# Mutating a minibinder against a ubiquitin-like domain protein

The target is a ubiquitin-like domain-containing protein from Thalictrum thalictroides, and the binder is a helical miniprotein of 70 residues. All structures and binding effects described here come from computation, not measurement.

Target sequence: MATLNVRFIADDKVRVIDTTEIKTVMDLKSHIEKQHGIPSDDQIFVRQNEILYDVILLEFLGLLPGELQLYKKISPGKSIAVEVSPELVEGKRLPDLVLGITSDMSVSDLKLMIVKELGVRPHCQNLMCMGVKMKNSLLLREYIVEKPPKFFLKVAKEDLNDYEDDDEDDSHSTSTNNGWFVD

Starting binder: MDLIEEIILASDQILFNGNASKEKKLENLAKMFDHHGFEPLIDETYENIEDEELKSKYKEFVEFYRKLKQ

Modelled complex:
């Protein structure tokens, strides 16, 4: 018998999922839709600060430590308010920002709003949701989940020239070009 | 997103960041291709890879895969 423990973030419960007859994250989403009624398209699996791709084989999830978390994506209204918790360099926290956004704004657009609020250049802004770094090119509606942590802003040191802030896929070390493209 | 492109991105996420040997990582990548019904080839998909380092790694994998299936 094969099983996975999944933390459903919406109700903060760990459920044991029988994975004997399923092979991929996509299959897991279908299984959970059948058992728990969450549409597969609304399921976001996070492990070790990364959103899992559908094509990943479940047997590979045991290769790395970490809890498998399930977030439920919801469809926001056309205009929504989001909270952003800022943490400056060296861990100094600021009061939360409450920003009005539209569902078709990009992560990049939110960073520009934050420039107006805090004076922090977009390249120094690491926006996080679900413990995952948000991608500049994606729309904010892709990150709206039921009972989420707030958006979190971690300000990088001013690195006078480089995008080494994202190049933290340094561990992937293919570190040429790919993971550092913020624009 | 093209399914092959997604497999390549997923392999970077889950397979190549671990402590396994390179050979084991390539075997696991082969499992992903086999499961999804794709044969890795030096073909138009390969030629269209713009990232030269990724292209080189994919070529290495194609050669490994061919030997694995002999």
């Amino acid at each position: 018998m094969a099983t996975l423990n999944v933390r459903f973030i919406a109700d903060d419960k760990v459920r044991v999922i029988d994975t004997t007859e399923i092979k991929t994250v996509m299959d897991l989403k279908s299984h959970i839709e059948k058992q728990h009624g969450i549409p597969s398209d609304d399921q976001i699996f996070v492990r070790q600060n990364e959103i899992l791709y559908d094509v990943i084989l479940l047997e590979f999830l045991g290769l790395l430590p970490g809890e498998l978390q399930l977030y439920k994506k919801i469809s926001p209204g056309k205009s929504i308010a989001v909270e952003v918790s800022p943490e400056l360099v060296e861990g100094k926290r600021l009061p939360d920002l409450v920003l009005g956004i539209t569902s078709d704004m990009s992560v990049s657009d939110l960073k520009l709003m934050i420039v107006k609020e805090l004076g922090v250049r977009p390249h120094c802004q690491n926006l996080m949701c679900m413990g995952v770094k948000m991608k500049n090119s994606l729309l904010l509606r892709e990150y709206i989940v039921e009972k989420p942590p707030k958006f979190f802003l971690k300000v990088a040191k001013e690195d006078l020239n480089d995008y080494e802030d994202d190049d933290e896929d340094d561990s992937h070390s293919t570190s040429t070009n790919n993971g550092w493209f913020v624009d | 997103m093209d399914l092959i492109e997604e497999i390549i991105l997923a392999s970077d996420q889950i397979l190549f960041n671990g402590n396994a040997s390179k050979e084991k990582k390539l075997e696991n990548l082969a499992k992903m291709f086999d499961h999804h019904g794709f044969e890795p080839l030096i073909d138009e998909t390969y030629e269209n890879i713009e990232d030269e380092e990724l292209k080189s790694k994919y070529k290495e994998f194609v050669e490994f895969y061919r030997k694995l299936k002999q």

The site centers on the target's E50–L57 loop and the adjoining helical residues E59 and F60, flanked by K23, T24, K135 and L138. Each round mutates the reference, the best binder so far.

## Round 1: L9D/A10L/M32Q

In the starting binder, L9 rests on target Y53, A10 on Y53 and I56, and M32 on V55, L57 and F60. Predicted affinity is severely compromised.

No reliable pose emerges. Putting polar groups and extra bulk against a hydrophobic surface probably disrupts packing.

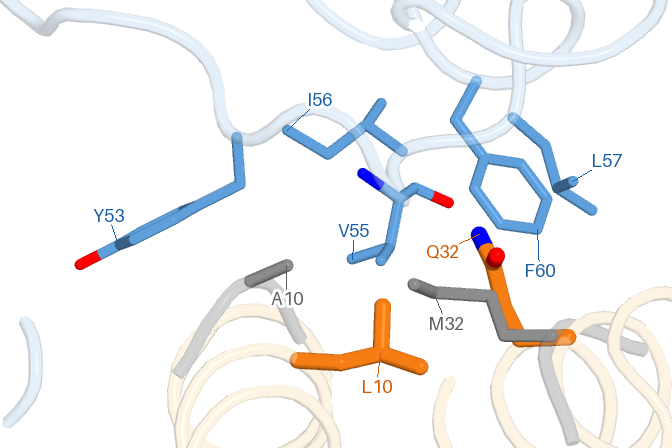
M32Q and A10L overlaid on the earlier pose near target Y53, V55, I56 and F60, with old side chains gray, new ones orange and target residues blue. Each close-up shows one of several predicted models, with close polar atoms joined by dashes; some don't hold up in repeat predictions, and the text doesn't count them.

## Round 2: E6A/H35W/E53P

Binder E6 lies against target Y53 and V55, and H35 against K23, T24 and L57; binder E53 has no steady contact. These mutations greatly improve modelled binding, and the variant becomes the reference.

W35 covers target K23 and L57, while A6 and P53 only graze the target. The pose shifts: binder L9 and D12 reach target K135, D12 through a salt bridge, and F38 meets V55, though some helix 1 contacts disappear. The larger ring may help, but its effect is not isolated.

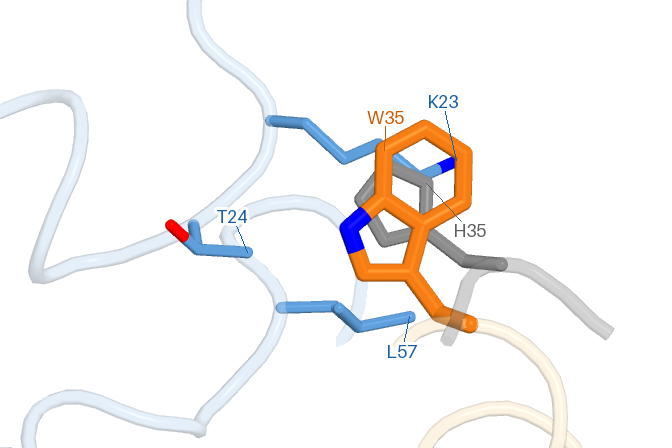
H35W beside target K23, T24 and L57.

## Round 3: K24Q/N28R/W35Y

Binder K24 brushes the target's tail, N28 touches target F60, and W35 covers K23 and L57. The prediction shows no real departure from the reference, which stays.

Q24 has no steady contact, R28 still meets target F60, and Y35 adds T24 to tryptophan's partners. Either aromatic seems suitable.

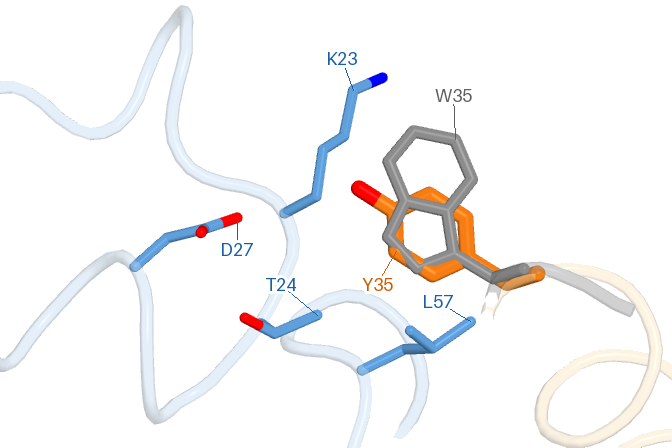
W35Y with target K23, T24 and L57.

## Round 4: E5I/S21P/K24E

Binder E5 grazes target L138, S21 forms a backbone hydrogen bond to D183, and K24 skims V182 and D183. The target is expected to be bound about as well as before, so the reference stands.

I5 makes no lasting contact, while P21 and E24 merely brush the tail, suggesting these positions contribute little.

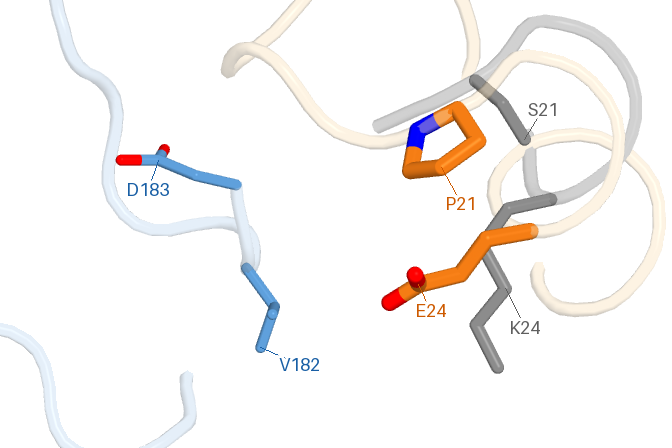
K24E and S21P near target V182 and D183.

## Round 5: D12L/N19F/F38M

Binder D12 pairs with target K135 and hydrogen-bonds to S171, N19 skims the tail, and F38 sits on V55. Predicted affinity is compromised, and the reference is kept.

F19 finds target P65 and M38 retains V55, but L12 loses both polar interactions. The new packing may not repay the missing salt bridge.

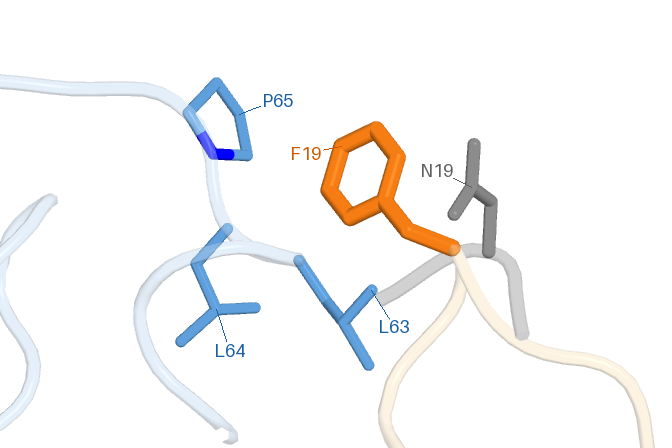
N19F near target L63, L64 and P65, with the old binder overlaid on the new pose.

## Round 6: E5L/A10M/D12Q

Binder E5 is at the fringe by target L138, A10 sits on I56, and D12 bonds to K135 and S171. This combination sharply worsens modelled binding.

The complex cannot be placed confidently. Methionine may crowd target I56, and neutral glutamine cannot form a salt bridge.

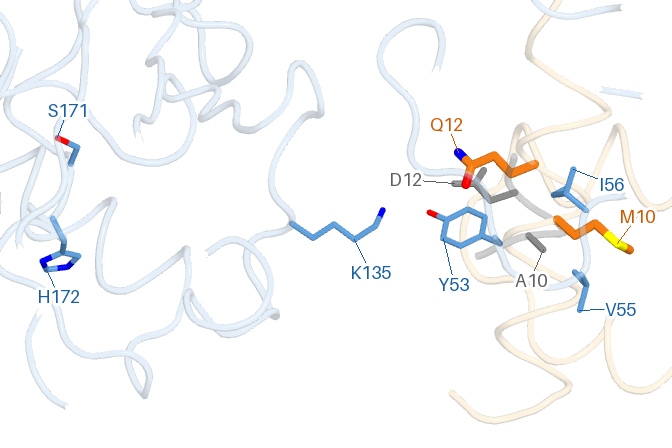
A10M and D12Q with target I56, K135 and S171.

## Round 7: L9D/F16L/F38E

Binder L9 nestles among target Y53, K135 and L138, F16 touches H172, and F38 covers V55. The prediction is a steep decline from the reference.

In a shifted pose, D9 only grazes target Y53, L16 brushes E50, and E38 loses contact. The salt bridge from binder D12 also breaks. Carboxylates are probably poor substitutes where hydrophobic side chains shielded nonpolar surface.

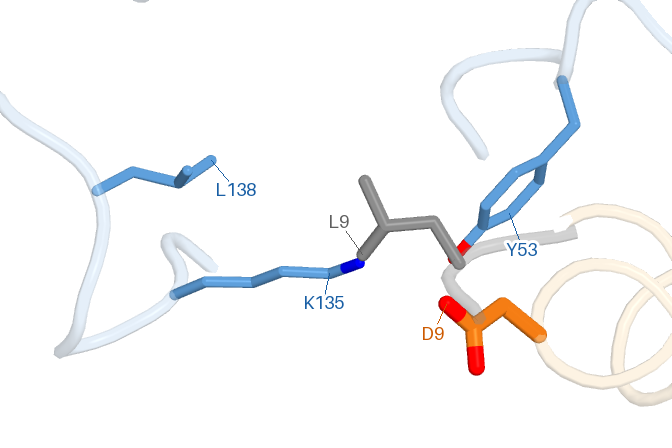
L9D with target Y53, K135 and L138.

## Round 8: L9A/A10I/N17Y

Binder L9 spans target Y53, K135 and L138, A10 meets I56, and N17 hydrogen-bonds to E50. The target is expected to be bound far more weakly.

No dependable pose remains. Shrinking position 9 could leave a hollow, while branched isoleucine may not fit at 10.

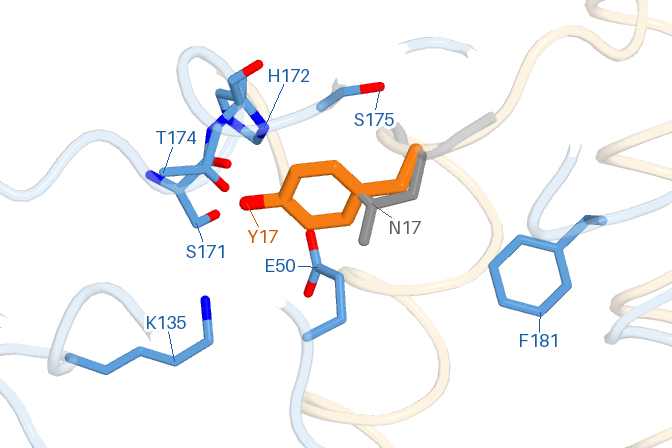
N17Y overlaid on the earlier pose near target E50 and K135.

## Round 9: L9K/M32S/F38L

Binder L9 contacts target Y53, K135 and L138, M32 contacts V55 and F60, and F38 contacts V55. Predicted affinity is heavily compromised.

The binder shifts. K9 keeps only target Y53, S32 touches F60 and makes a backbone hydrogen bond with L57, and L38 has no steady partner. Packing on target I56 and the salt bridge to E59 disappear. Removing so much hydrophobic surface probably unseats the helices.

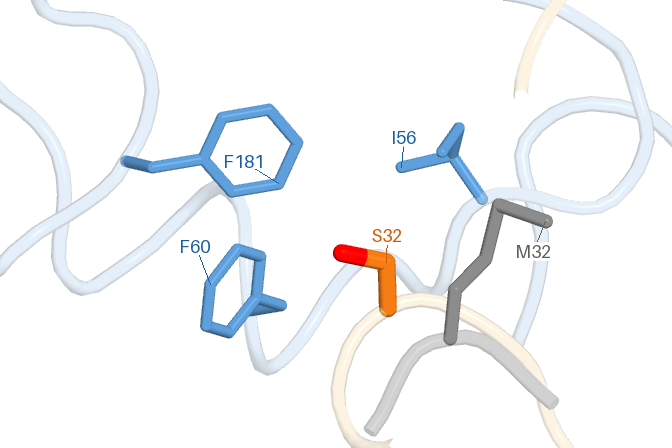
M32S near target I56 and F60, with the old binder overlaid on the new pose.

## Round 10: E5Q/A6E/D12E

Binder E5 and A6 lightly touch target L138 and V55, respectively, while D12 bonds to K135 and S171. These mutations improve modelled binding and are carried forward in a new reference.

The restored E6 packs against target D54 and V55 and hydrogen-bonds to their backbone, plausibly outweighing repulsion from D54. E12 keeps the salt bridge without the S171 bond, and Q5 stays peripheral. In hindsight, E6A may have been a passenger in round 2.

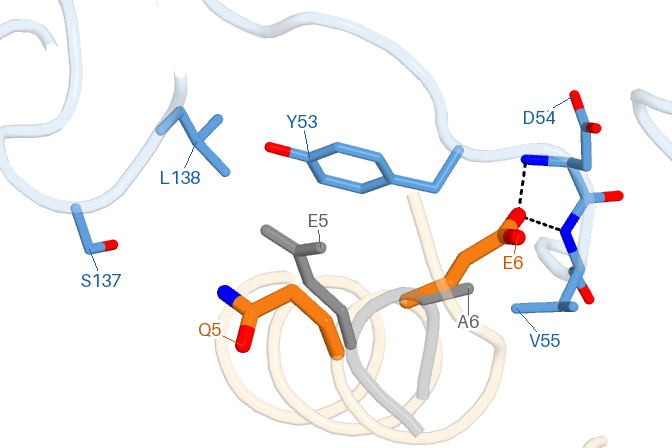
A6E and E5Q with target D54, V55, S137 and L138.

## Round 11: L9A/E12Q/M32F

Binder L9 lies on target Y53, K135 and L138, E12 pairs with K135, and M32 lies on V55 and F60. Computed binding falls far below the reference.

No convincing pose is found. Both partners of target K135 are altered, and rigid phenylalanine may fit less readily than flexible methionine.

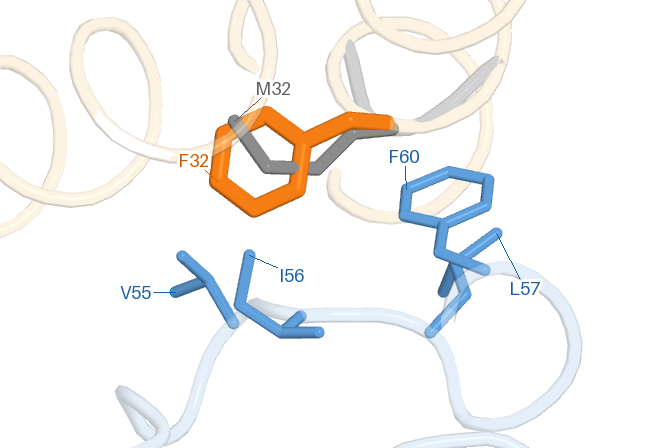
M32F overlaid on the earlier pose near target V55, L57 and F60.

## Round 12: N17D/K24Q/V62A

Binder N17 hydrogen-bonds to target E50, whereas K24 and V62 have no steady contacts. The target is expected to be bound about equally well, and the reference stays.

None of the new residues holds a contact, so the bond from N17 appears dispensable.

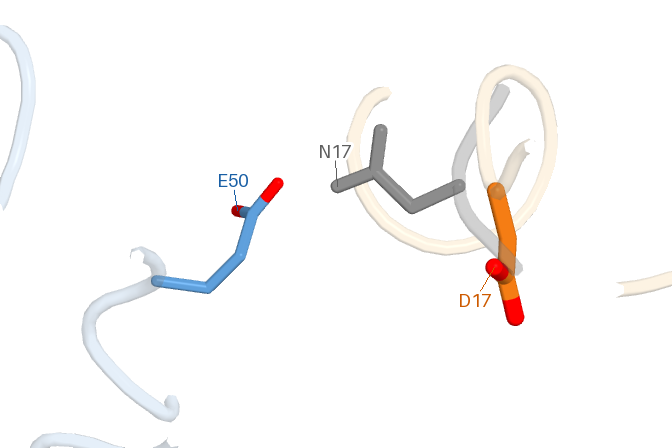
N17D beside target E50.

## Round 13: L9A/A10Y/K31E

Binder L9 touches target Y53, K135 and L138, A10 touches I56, and K31 lies on F60 while pairing with E59. Predicted affinity drops drastically.

There is no trustworthy pose. Besides losing leucine's packing, the variant may be overcrowded at position 10 and repelled by target E59.

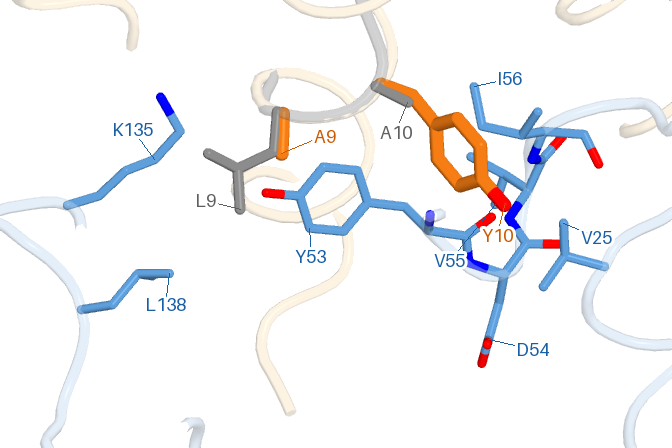
A10Y and L9A overlaid on the earlier pose near target Y53, I56, K135 and L138.

## Round 14: L9E/A10I/F38Y

Binder L9, A10 and F38 together cover target Y53, V55, I56, K135 and L138. These mutations greatly worsen modelled binding.

The pose is uncertain. Glutamate at 9 could in principle pair with target K135, but lost packing and added bulk at 10 probably dominate.

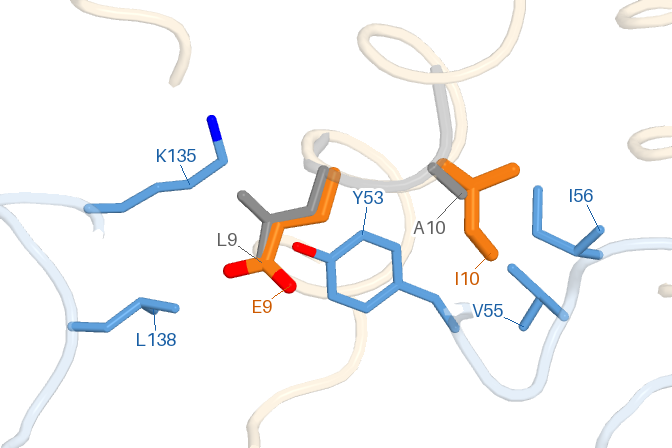
L9E and A10I overlaid on the earlier pose near target Y53, I56, K135 and L138.

## Round 15: E6K/K31A/M32A

Binder E6 grips the backbone of target D54 and V55, K31 engages E59 and F60, and M32 covers V55 and F60. The prediction is a large decline from the reference.

K6 gains a salt bridge to target D54 but gives up the backbone bonds, and both alanines only skim the surface. One new charge pair apparently cannot replace the lost bonds and packing.

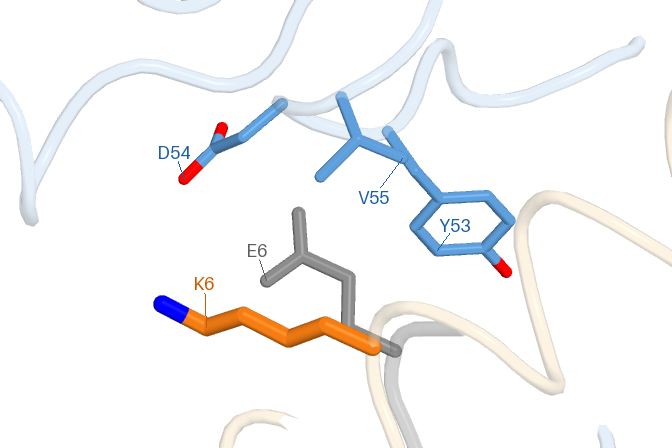
E6K with target Y53, D54 and V55.

## The resulting design

The best design comes from round 10 and differs from the start by E5Q/D12E/H35W/E53P. It is predicted to bind far better, with a confidently modelled interface.

Final binder: MDLIQEIILASEQILFNGNASKEKKLENLAKMFDWHGFEPLIDETYENIEDEPLKSKYKEFVEFYRKLKQ

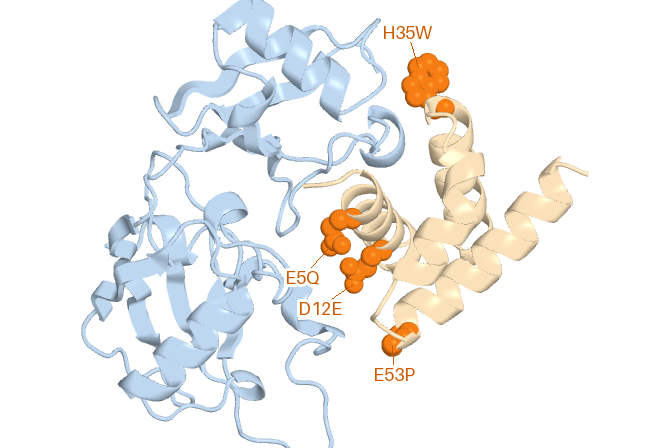
The final complex, with the target pale blue, the binder pale orange and side chains that differ from the start as orange spheres.

## What this target wants

The predictions favor a close-fitting hydrophobic center: binder L9 against target Y53, K135 and L138, small A10 against I56, I14 on I56 and F60, M32 on V55 and F60, and F38 on V55. Tryptophan or tyrosine suits position 35, over target K23 and L57.

Around that center, they favor an acid at binder position 12 for target K135, K31 for E59, and E6 for the backbone of D54 and V55. Binder Q13 and H36, never mutated, add hydrogen bonds to the target loop. Binder positions 5, 21, 24 and 62 look tolerant.

The models argue against shrinking or charging L9, enlarging A10, replacing M32, or neutralizing position 12. Because mutations always came in threes, these preferences are inferred from recurring patterns, and no single substitution is proven responsible.